# Side-chain replacements in a minibinder against an ascorbate-specific PTS EIIA component

The target was the EIIA component of the ascorbate-specific PTS system from Bacilli.

Target sequence: MLSKLIGNNAIQLNVEAYNWEEAIYKAAKPLLESNKVTERYVEKVVQIAKETGPYIVIAKHIALPHAPSEYGALESSLSITVLNQSVEFGNQANDPVKYLFFLSATDSTSHLSALANLVELMEDETFLSLLDTSNNSSEILDYIKNMETN

Starting binder sequence: DNEIQLNLVRIAIPVLEREYDKVKATDDPDKEEKLAILKELIEKLIDIEEKALKTGDDYRAEINEVKDQLIDYKDKFN

The predicted pose of the binder on its target:
Amino acid sequence: MLSKLIGNNAIQLNVEAYNWEEAIYKAAKPLLESNKVTERYVEKVVQIAKETGPYIVIAKHIALPHAPSEYGALESSLSITVLNQSVEFGNQANDPVKYLFFLSATDSTSHLSALANLVELMEDETFLSLLDTSNNSSEILDYIKNMETN
Amino acid sequence: DNEIQLNLVRIAIPVLEREYDKVKATDDPDKEEKLAILKELIEKLIDIEEKALKTGDDYRAEINEVKDQLIDYKDKFN
Repeated sequence: MLSKLIGNNAIQLNVEAYNWEEAIYKAAKPLLESNKVTERYVEKVVQIAKETGPYIVIAKHIALPHAPSEYGALESSLSITVLNQSVEFGNQANDPVKYLFFLSATDSTSHLSALANLVELMEDETFLSLLDTSNNSSEILDYIKNMETN
Repeated sequence: DNEIQLNLVRIAIPVLEREYDKVKATDDPDKEEKLAILKELIEKLIDIEEKALKTGDDYRAEINEVKDQLIDYKDKFN
């Protein structure tokens, strides 16, 4: 269940970032502060994005920053970050990015489970509209919980 | 349009292939059973990727079946 991966302050609305690297660090911040990932993990995520280009941009306006767990995924966790202004990641088909789903998964089962559940959420246009219009992270979390029980 | 499904399956395949390689490198008493299950799940994900790319259809149900099987795998072996 994705709602169990989302800790305190991990849903961040109306976030300002001037470039894709800053956006990734800001998406990682709640996971760093709650000891869900190490600084090495975040650095590796950024390194992967630099080396492979826009690989982490997985759909129109959506990035999924992540790295292999060995680099410092301490607990399976997710942050959701909605940018005030979209930023370019270098993916011509899907840029600009507005939504970052920063994923930490400690093992392959947790990883695949999170990915499968994220498909459901990312394809939900009502959810994406709520991310754009809401000023209340509790409302976002409640939407996710409701989707998981119905 | 199934772009999200396709991209997430493409992420999941190497995740499971890495797990397969890790298990293969061990002397785990359950090694042979683990490898057989992981191989089956990898083959299912590859089949989903091929079909999703070819047809553009919705494969969320099949992705969720693989997820459920991987949860069962984890529960069986801890």

All structures were computed, and effects on binding were inferred from the scores of these models rather than measured.

## E3Y

The first candidate replaced binder E3, a helix 1 residue hydrogen-bonded to target N94, with tyrosine. The result was a large predicted loss against the starting design, which remained the incumbent. Y3 kept the bond to N94, added one to target N91 and lay against target I58 and A59. On binder helix 3, however, R60, I63 and N64 lost contacts with target V119, A116 and E120, respectively. Accommodating the ring may have shifted the binder at the expense of that helix.

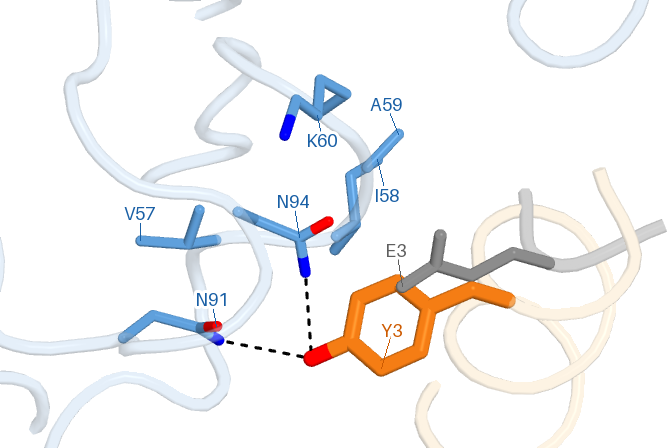
E3Y beside target I58, A59, N91 and N94, with the old side chain gray, the new one orange and target residues blue. Each close-up shows one of several predicted models, with close polar atoms joined by dashes; the description keeps to bonds found in a majority of the models.

## R18E

Binder R18 in helix 1, which formed a salt bridge with target E70, was changed to glutamate. Predicted affinity decreased sharply, and the candidate was discarded. E18 placed a negative charge near E70, probably turning attraction into repulsion. Binder Q5, L8 and R60 also lost contacts, suggesting that the disturbance spread along the interface.

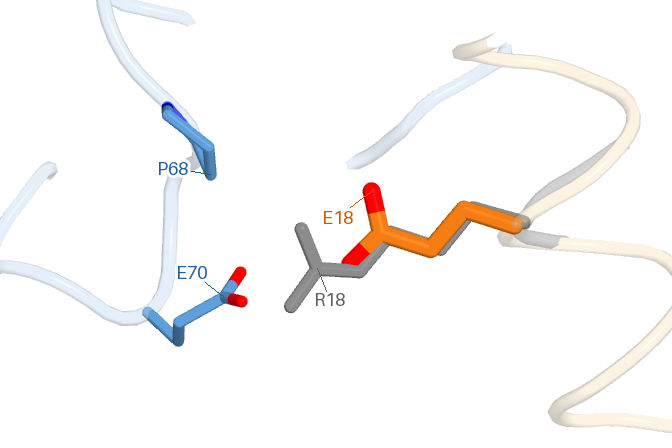
R18E with target P68 and E70.

## L8I

Binder L8 in helix 1 rested against a hydrophobic patch formed by target I58, L115, L118 and V119. With isoleucine in its place, the modelled interface improved, and this candidate became the incumbent. I8 contacted only L115 and V119. Its shape may have suited the patch better, although the shorter list of contacts did not itself explain the gain.

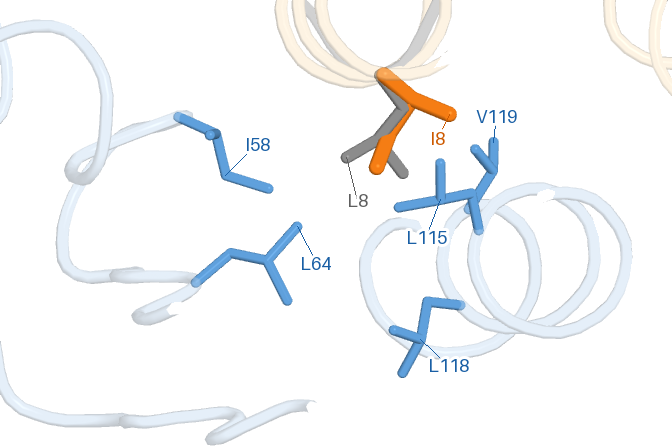
L8I among target I58, L115, L118 and V119.

## K74A

Alanine replaced binder K74 in helix 3, which touched target T109 but no longer made the starting design's salt bridge to target D107. Predicted affinity was essentially unchanged, so the incumbent was kept. A74 still reached T109, suggesting that the long, charged side chain added little.

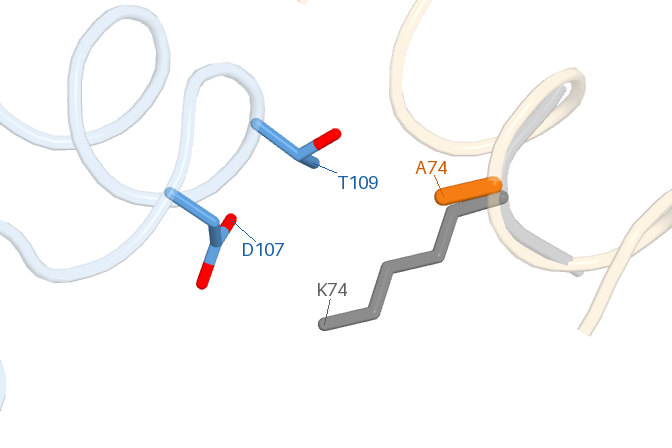
K74A near target D107 and T109.

## A12F

Binder A12 in helix 1, which only grazed target L112 and L115, was enlarged to phenylalanine. This candidate was far inferior by the score and was rejected. F12 made fuller contact with both leucines and with target A116. The added hydrophobic contacts did not account for the loss; the space between the helices may have been too tight for a ring.

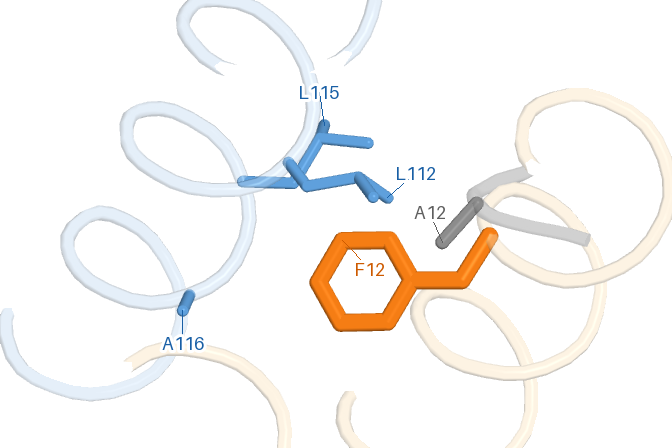
A12F facing target L112, L115 and A116.

## L70I

In helix 3, binder L70 lay against target T109 and L112 and was exchanged for isoleucine. The modelled interface deteriorated severely, leaving the incumbent in place. I70 retained L112 but lost T109. Farther away, binder Q5 lost its hydrogen bond to target E123, and binder R60 lost its contact with target V119 and its salt bridge to target E120. The particular shape of isoleucine may have unsettled the whole pose.

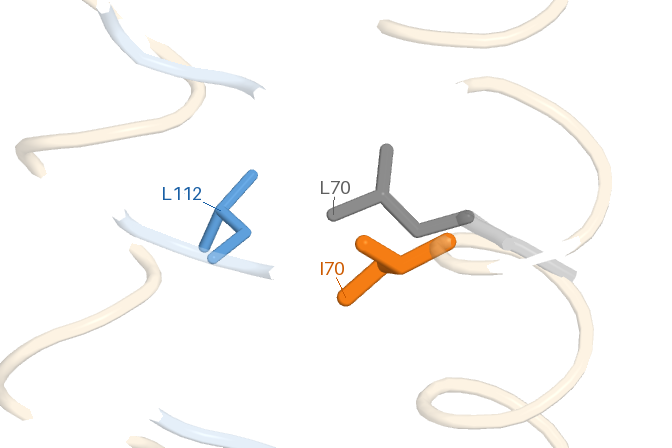
L70I near target L112, with the old binder superimposed on the new pose.

## K67N

Asparagine was substituted for binder K67 in helix 3, which ran along target S113 and A116 and hydrogen-bonded to target N117. A predicted loss followed, and lysine was retained. N67 touched target L112, S113 and A116 and bonded to the S113 backbone, but no longer to N117. The shorter amide was apparently an incomplete substitute for the reach or charge of lysine.

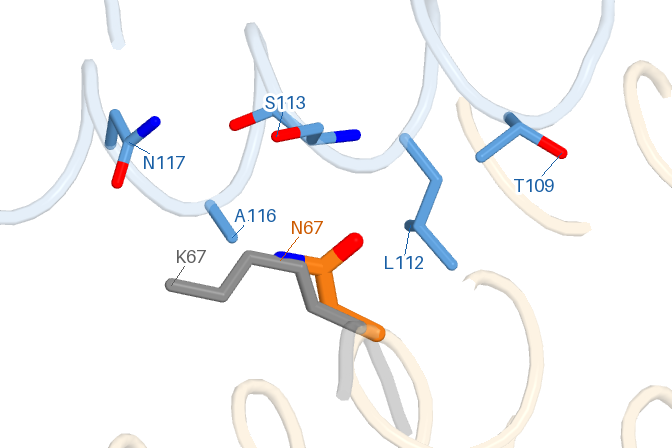
K67N with target L112, S113, A116 and N117.

## V15P

Binder V15, in contact with target S108 and H111 from helix 1, was replaced by proline. By the score the candidate was about level with the incumbent, and it was not adopted. P15 preserved both contacts. Binder L16 took over from E19 against S108, while binder V66 and K67 gained contact with target L112. Proline often disrupts helices, but here its compact ring seemed to fill the role of valine.

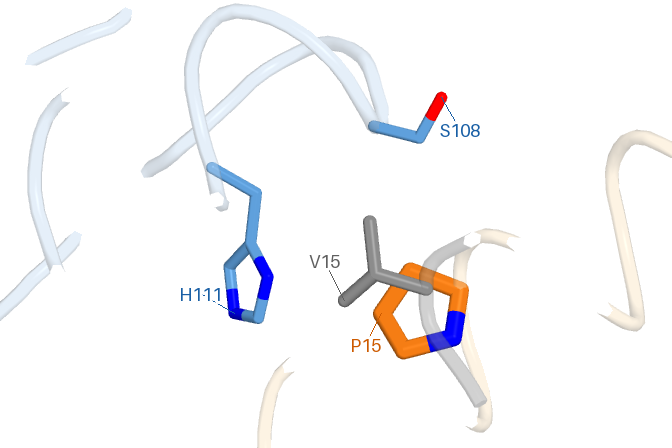
V15P against target S108 and H111.

## E19A

Binder E19 in helix 1 leaned on target S108 and was shortened to alanine. There was no appreciable predicted gain or loss, and the incumbent stood. A19 made only marginal contact with S108, so neither the original contact nor the negative charge appeared important.

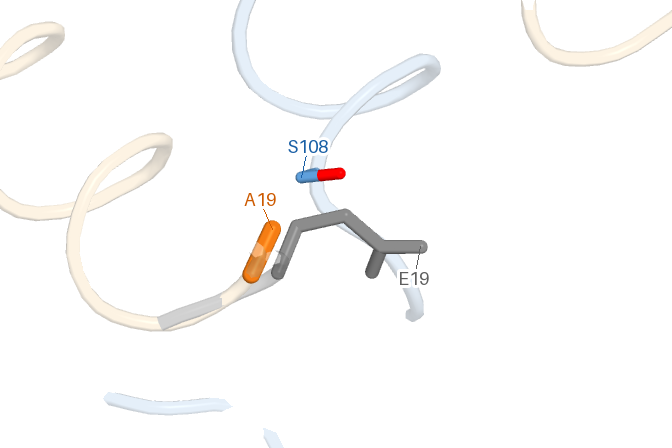
E19A beside target S108.

## L70V

Valine was next placed at binder position 70, where leucine contacted target T109 and L112. The modelled interface held steady, and leucine stayed. V70 kept both contacts, while binder I8 gained target I58 and binder L16 gained L112. Because valine and isoleucine both branch at the β-carbon, branching alone could not explain the L70I loss. The extra carbon of isoleucine may have fitted poorly on that branched frame.

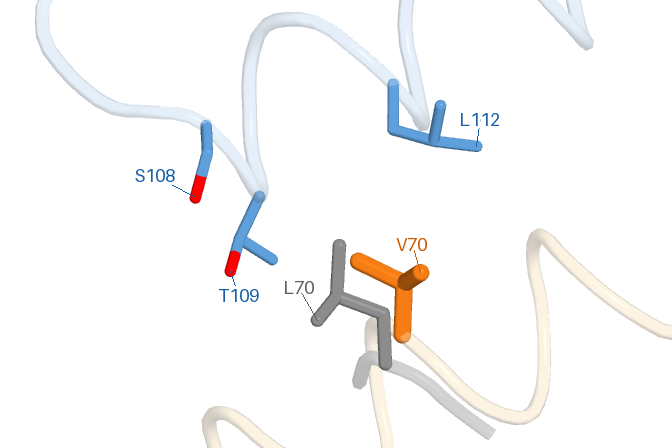
L70V with target S108, T109 and L112.

## I11V

Binder I11 in helix 1, which sat against target H66 and L115, was trimmed to valine. Predicted affinity remained about the same, and the replacement was not carried forward. V11 touched the same residues, and binder I8 again reached target I58. A slightly smaller hydrophobic group appeared sufficient.

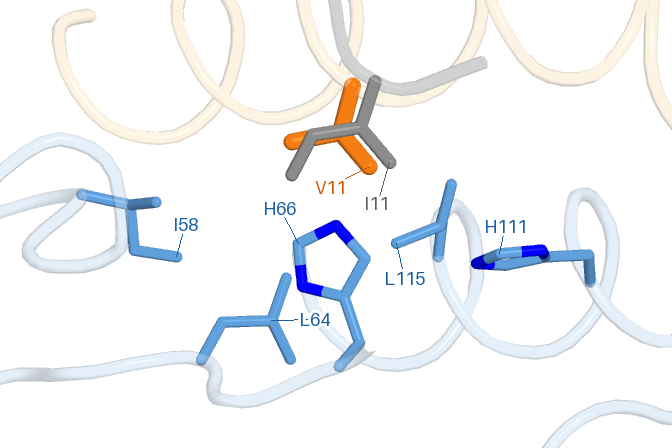
I11V near target I58, H66 and L115.

## V66Q

Glutamine replaced binder V66, a helix 3 residue in only slight contact with target L112. The candidate showed a large predicted loss and was dropped. Q66 was just as peripheral to L112, so the contacts offered no explanation. One possibility was that a longer, polar side chain disturbed the binder's own helix packing.

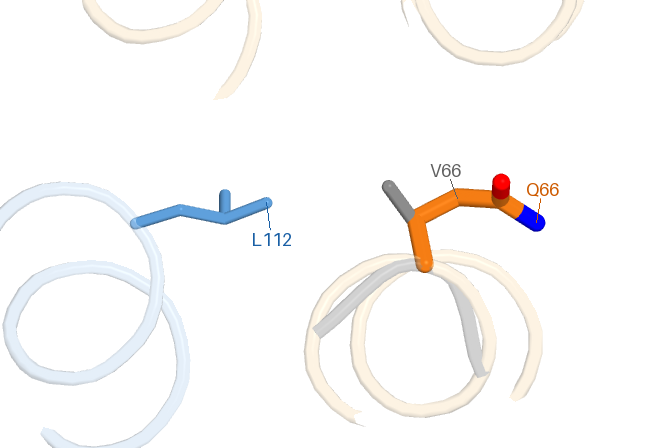
V66Q near target L112.

## R60Y

Binder R60 in helix 3 touched target V119 and formed salt bridges with target E120 and E123. When it was replaced by tyrosine, predicted affinity decreased steeply, and the incumbent was kept. Y60 contacted V119 and E123 and hydrogen-bonded to the latter, but the salt bridges disappeared, as did the bond from binder Q5 to E123. A neutral ring probably could not complement this acidic patch as arginine had.

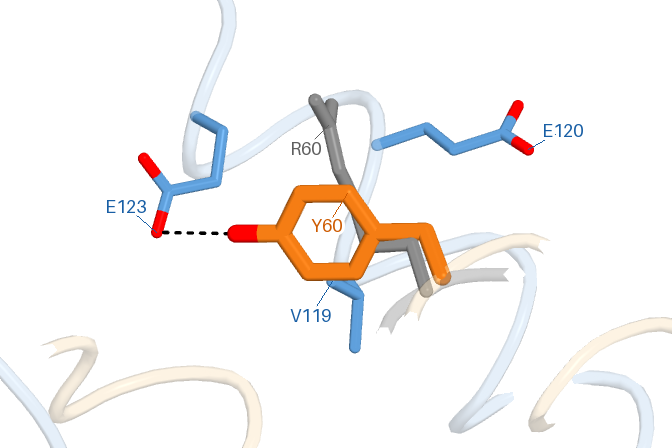
R60Y facing target V119, E120 and E123.

## Q5N

Binder Q5 in helix 1, hydrogen-bonded to target E123, was shortened by one methylene to asparagine. The candidate proved much inferior by the score and was set aside. N5 merely brushed target V119 and E123, and a new contact between binder V66 and target L112 did not compensate. The shorter amide seemed unable to span the gap to E123.

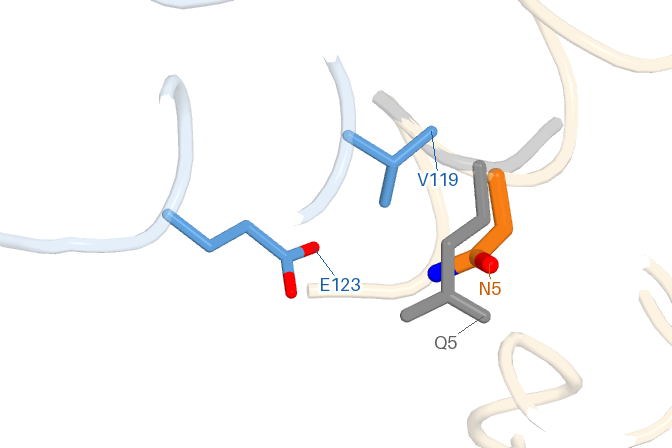
Q5N with target V119 and E123.

## I8Y

Tyrosine was introduced at binder position 8, where isoleucine contacted target L115 and V119. The score showed no clear difference, and I8 was retained. Y8 lay against target L115 and A116. Binder Q5 gained a hydrogen bond to target E120, and binder A12 and V15 gained contact with target L112. Meanwhile binder V15, R60 and I63 lost target H111, V119 and A116, respectively. The ring appeared to be accommodated by a rearrangement in which gains and losses balanced.

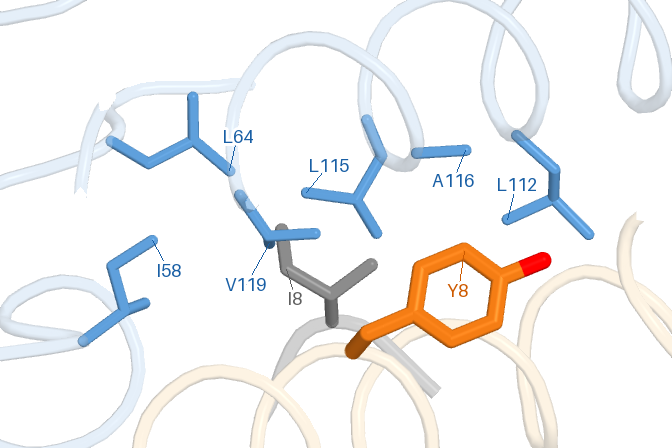
I8Y among target L112, L115, A116 and V119.

## I4V

Binder I4 in helix 1, nestled among target A59, V119, M122 and E123, was reduced to valine. The modelled interface neither improved nor deteriorated appreciably, so the incumbent continued. V4 lost A59 but kept the others, suggesting that contact with the target helix was sufficient here.

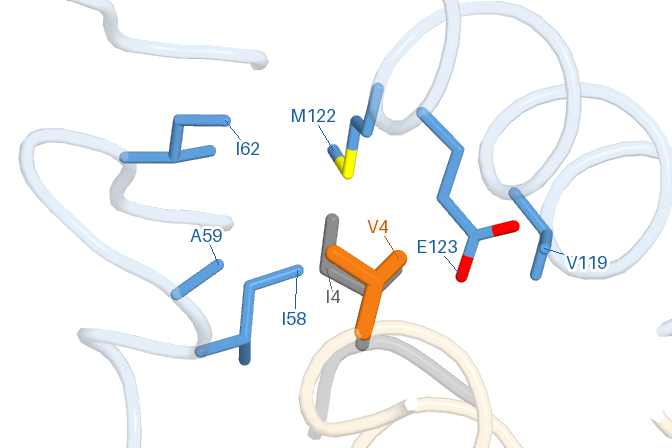
I4V among target A59, V119, M122 and E123.

## V15L

Leucine was tried in place of binder V15, next to target S108 and H111. The predicted loss was large, and valine was kept. L15 still touched H111, but a hydrogen bond from its backbone replaced the packing against S108. Given that proline had been tolerated, the site probably had room only for a compact side chain.

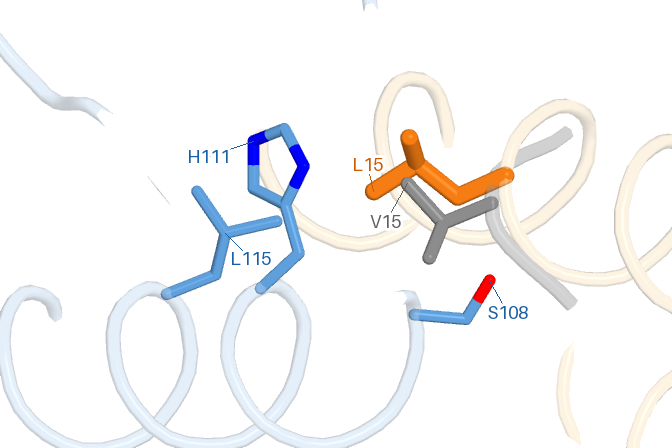
V15L with target S108, H111 and L115.

## N64H

Binder N64 in helix 3, which hydrogen-bonded to target E120, was changed to histidine. Predicted affinity increased, and the candidate, carrying both L8I and N64H, became the incumbent. H64 kept a hydrogen bond to E120, added one to the backbone of target A116 and lay against both residues. Binder K67 also gained contact with target L112. The imidazole probably helped by combining polar interactions with a broader packing surface.

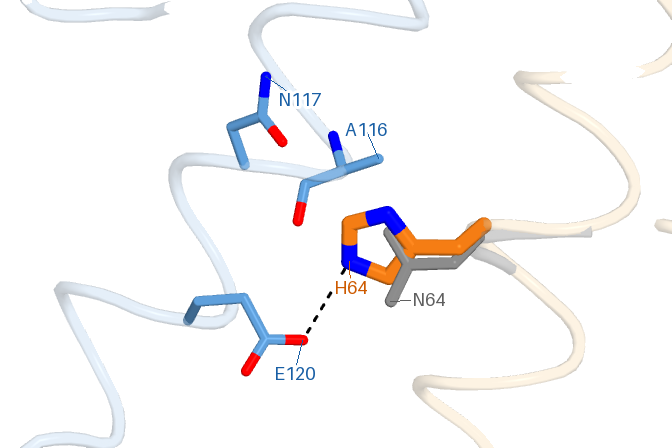
N64H beside target A116, N117 and E120.

## E62G

Glycine replaced binder E62, a helix 3 residue with no consistent target contact. The candidate was comparable by the score and did not displace the incumbent. G62 likewise made no stable contact. Binder Q5 lost its hydrogen bond and packing with target E123, while binder R60 exchanged its salt bridge to E123 for simple contact. These bonds therefore seemed dispensable in this setting, and loss of the Q5 bond may not have fully explained the Q5N result.

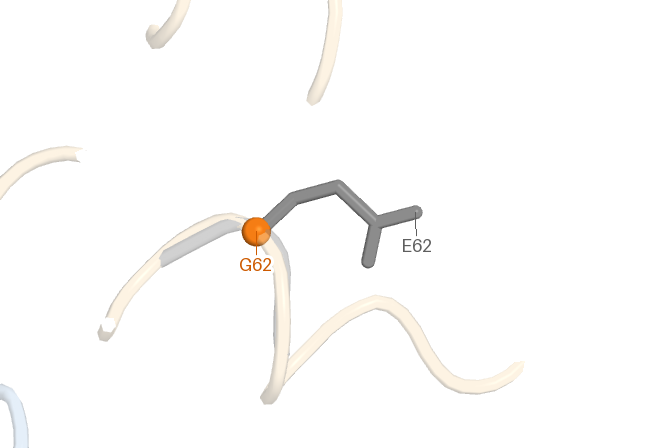
E62G, with no target residue close enough to be drawn.

## Final design and target preferences

The best design carried L8I and N64H. It was far superior to the starting design by the score, and its interface was predicted with confidence.

Final binder sequence: DNEIQLNIVRIAIPVLEREYDKVKATDDPDKEEKLAILKELIEKLIDIEEKALKTGDDYRAEIHEVKDQLIDYKDKFN

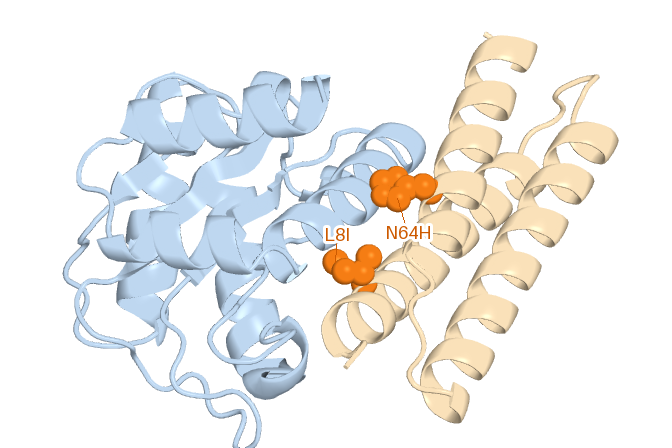
The final complex, with the target pale blue, the binder pale orange and the side chains at positions 8 and 64 as orange spheres.

The predictions favored hydrophobic side chains along binder helix 1, with positions 4, 8 and 11 covering target H66, L115, V119 and M122. Isoleucine or valine served at 4 and 11, and isoleucine was preferred to leucine at 8, where tyrosine was also tolerated. Position 15, against target S108 and H111, favored a compact valine or proline. On helix 3, leucine or valine at 70 covered target T109 and L112.

Around this core, the models favored polar residues with sufficient reach: arginine at 60 and glutamine at 5 toward the acidic patch of target E120 and E123, histidine at 64 against target A116 and E120, and lysine at 67 along target S113 and A116. The side chains of binder E19, E62 and K74 appeared to contribute little.

The predictions disfavored aromatic rings at binder positions 3, 12 and 60, asparagine at 5 or 67, leucine at 15, glutamine at 66, isoleucine at 70, and a negative charge at 18 near target E70. Shape and charge complementarity appeared to matter more than the number of contacts.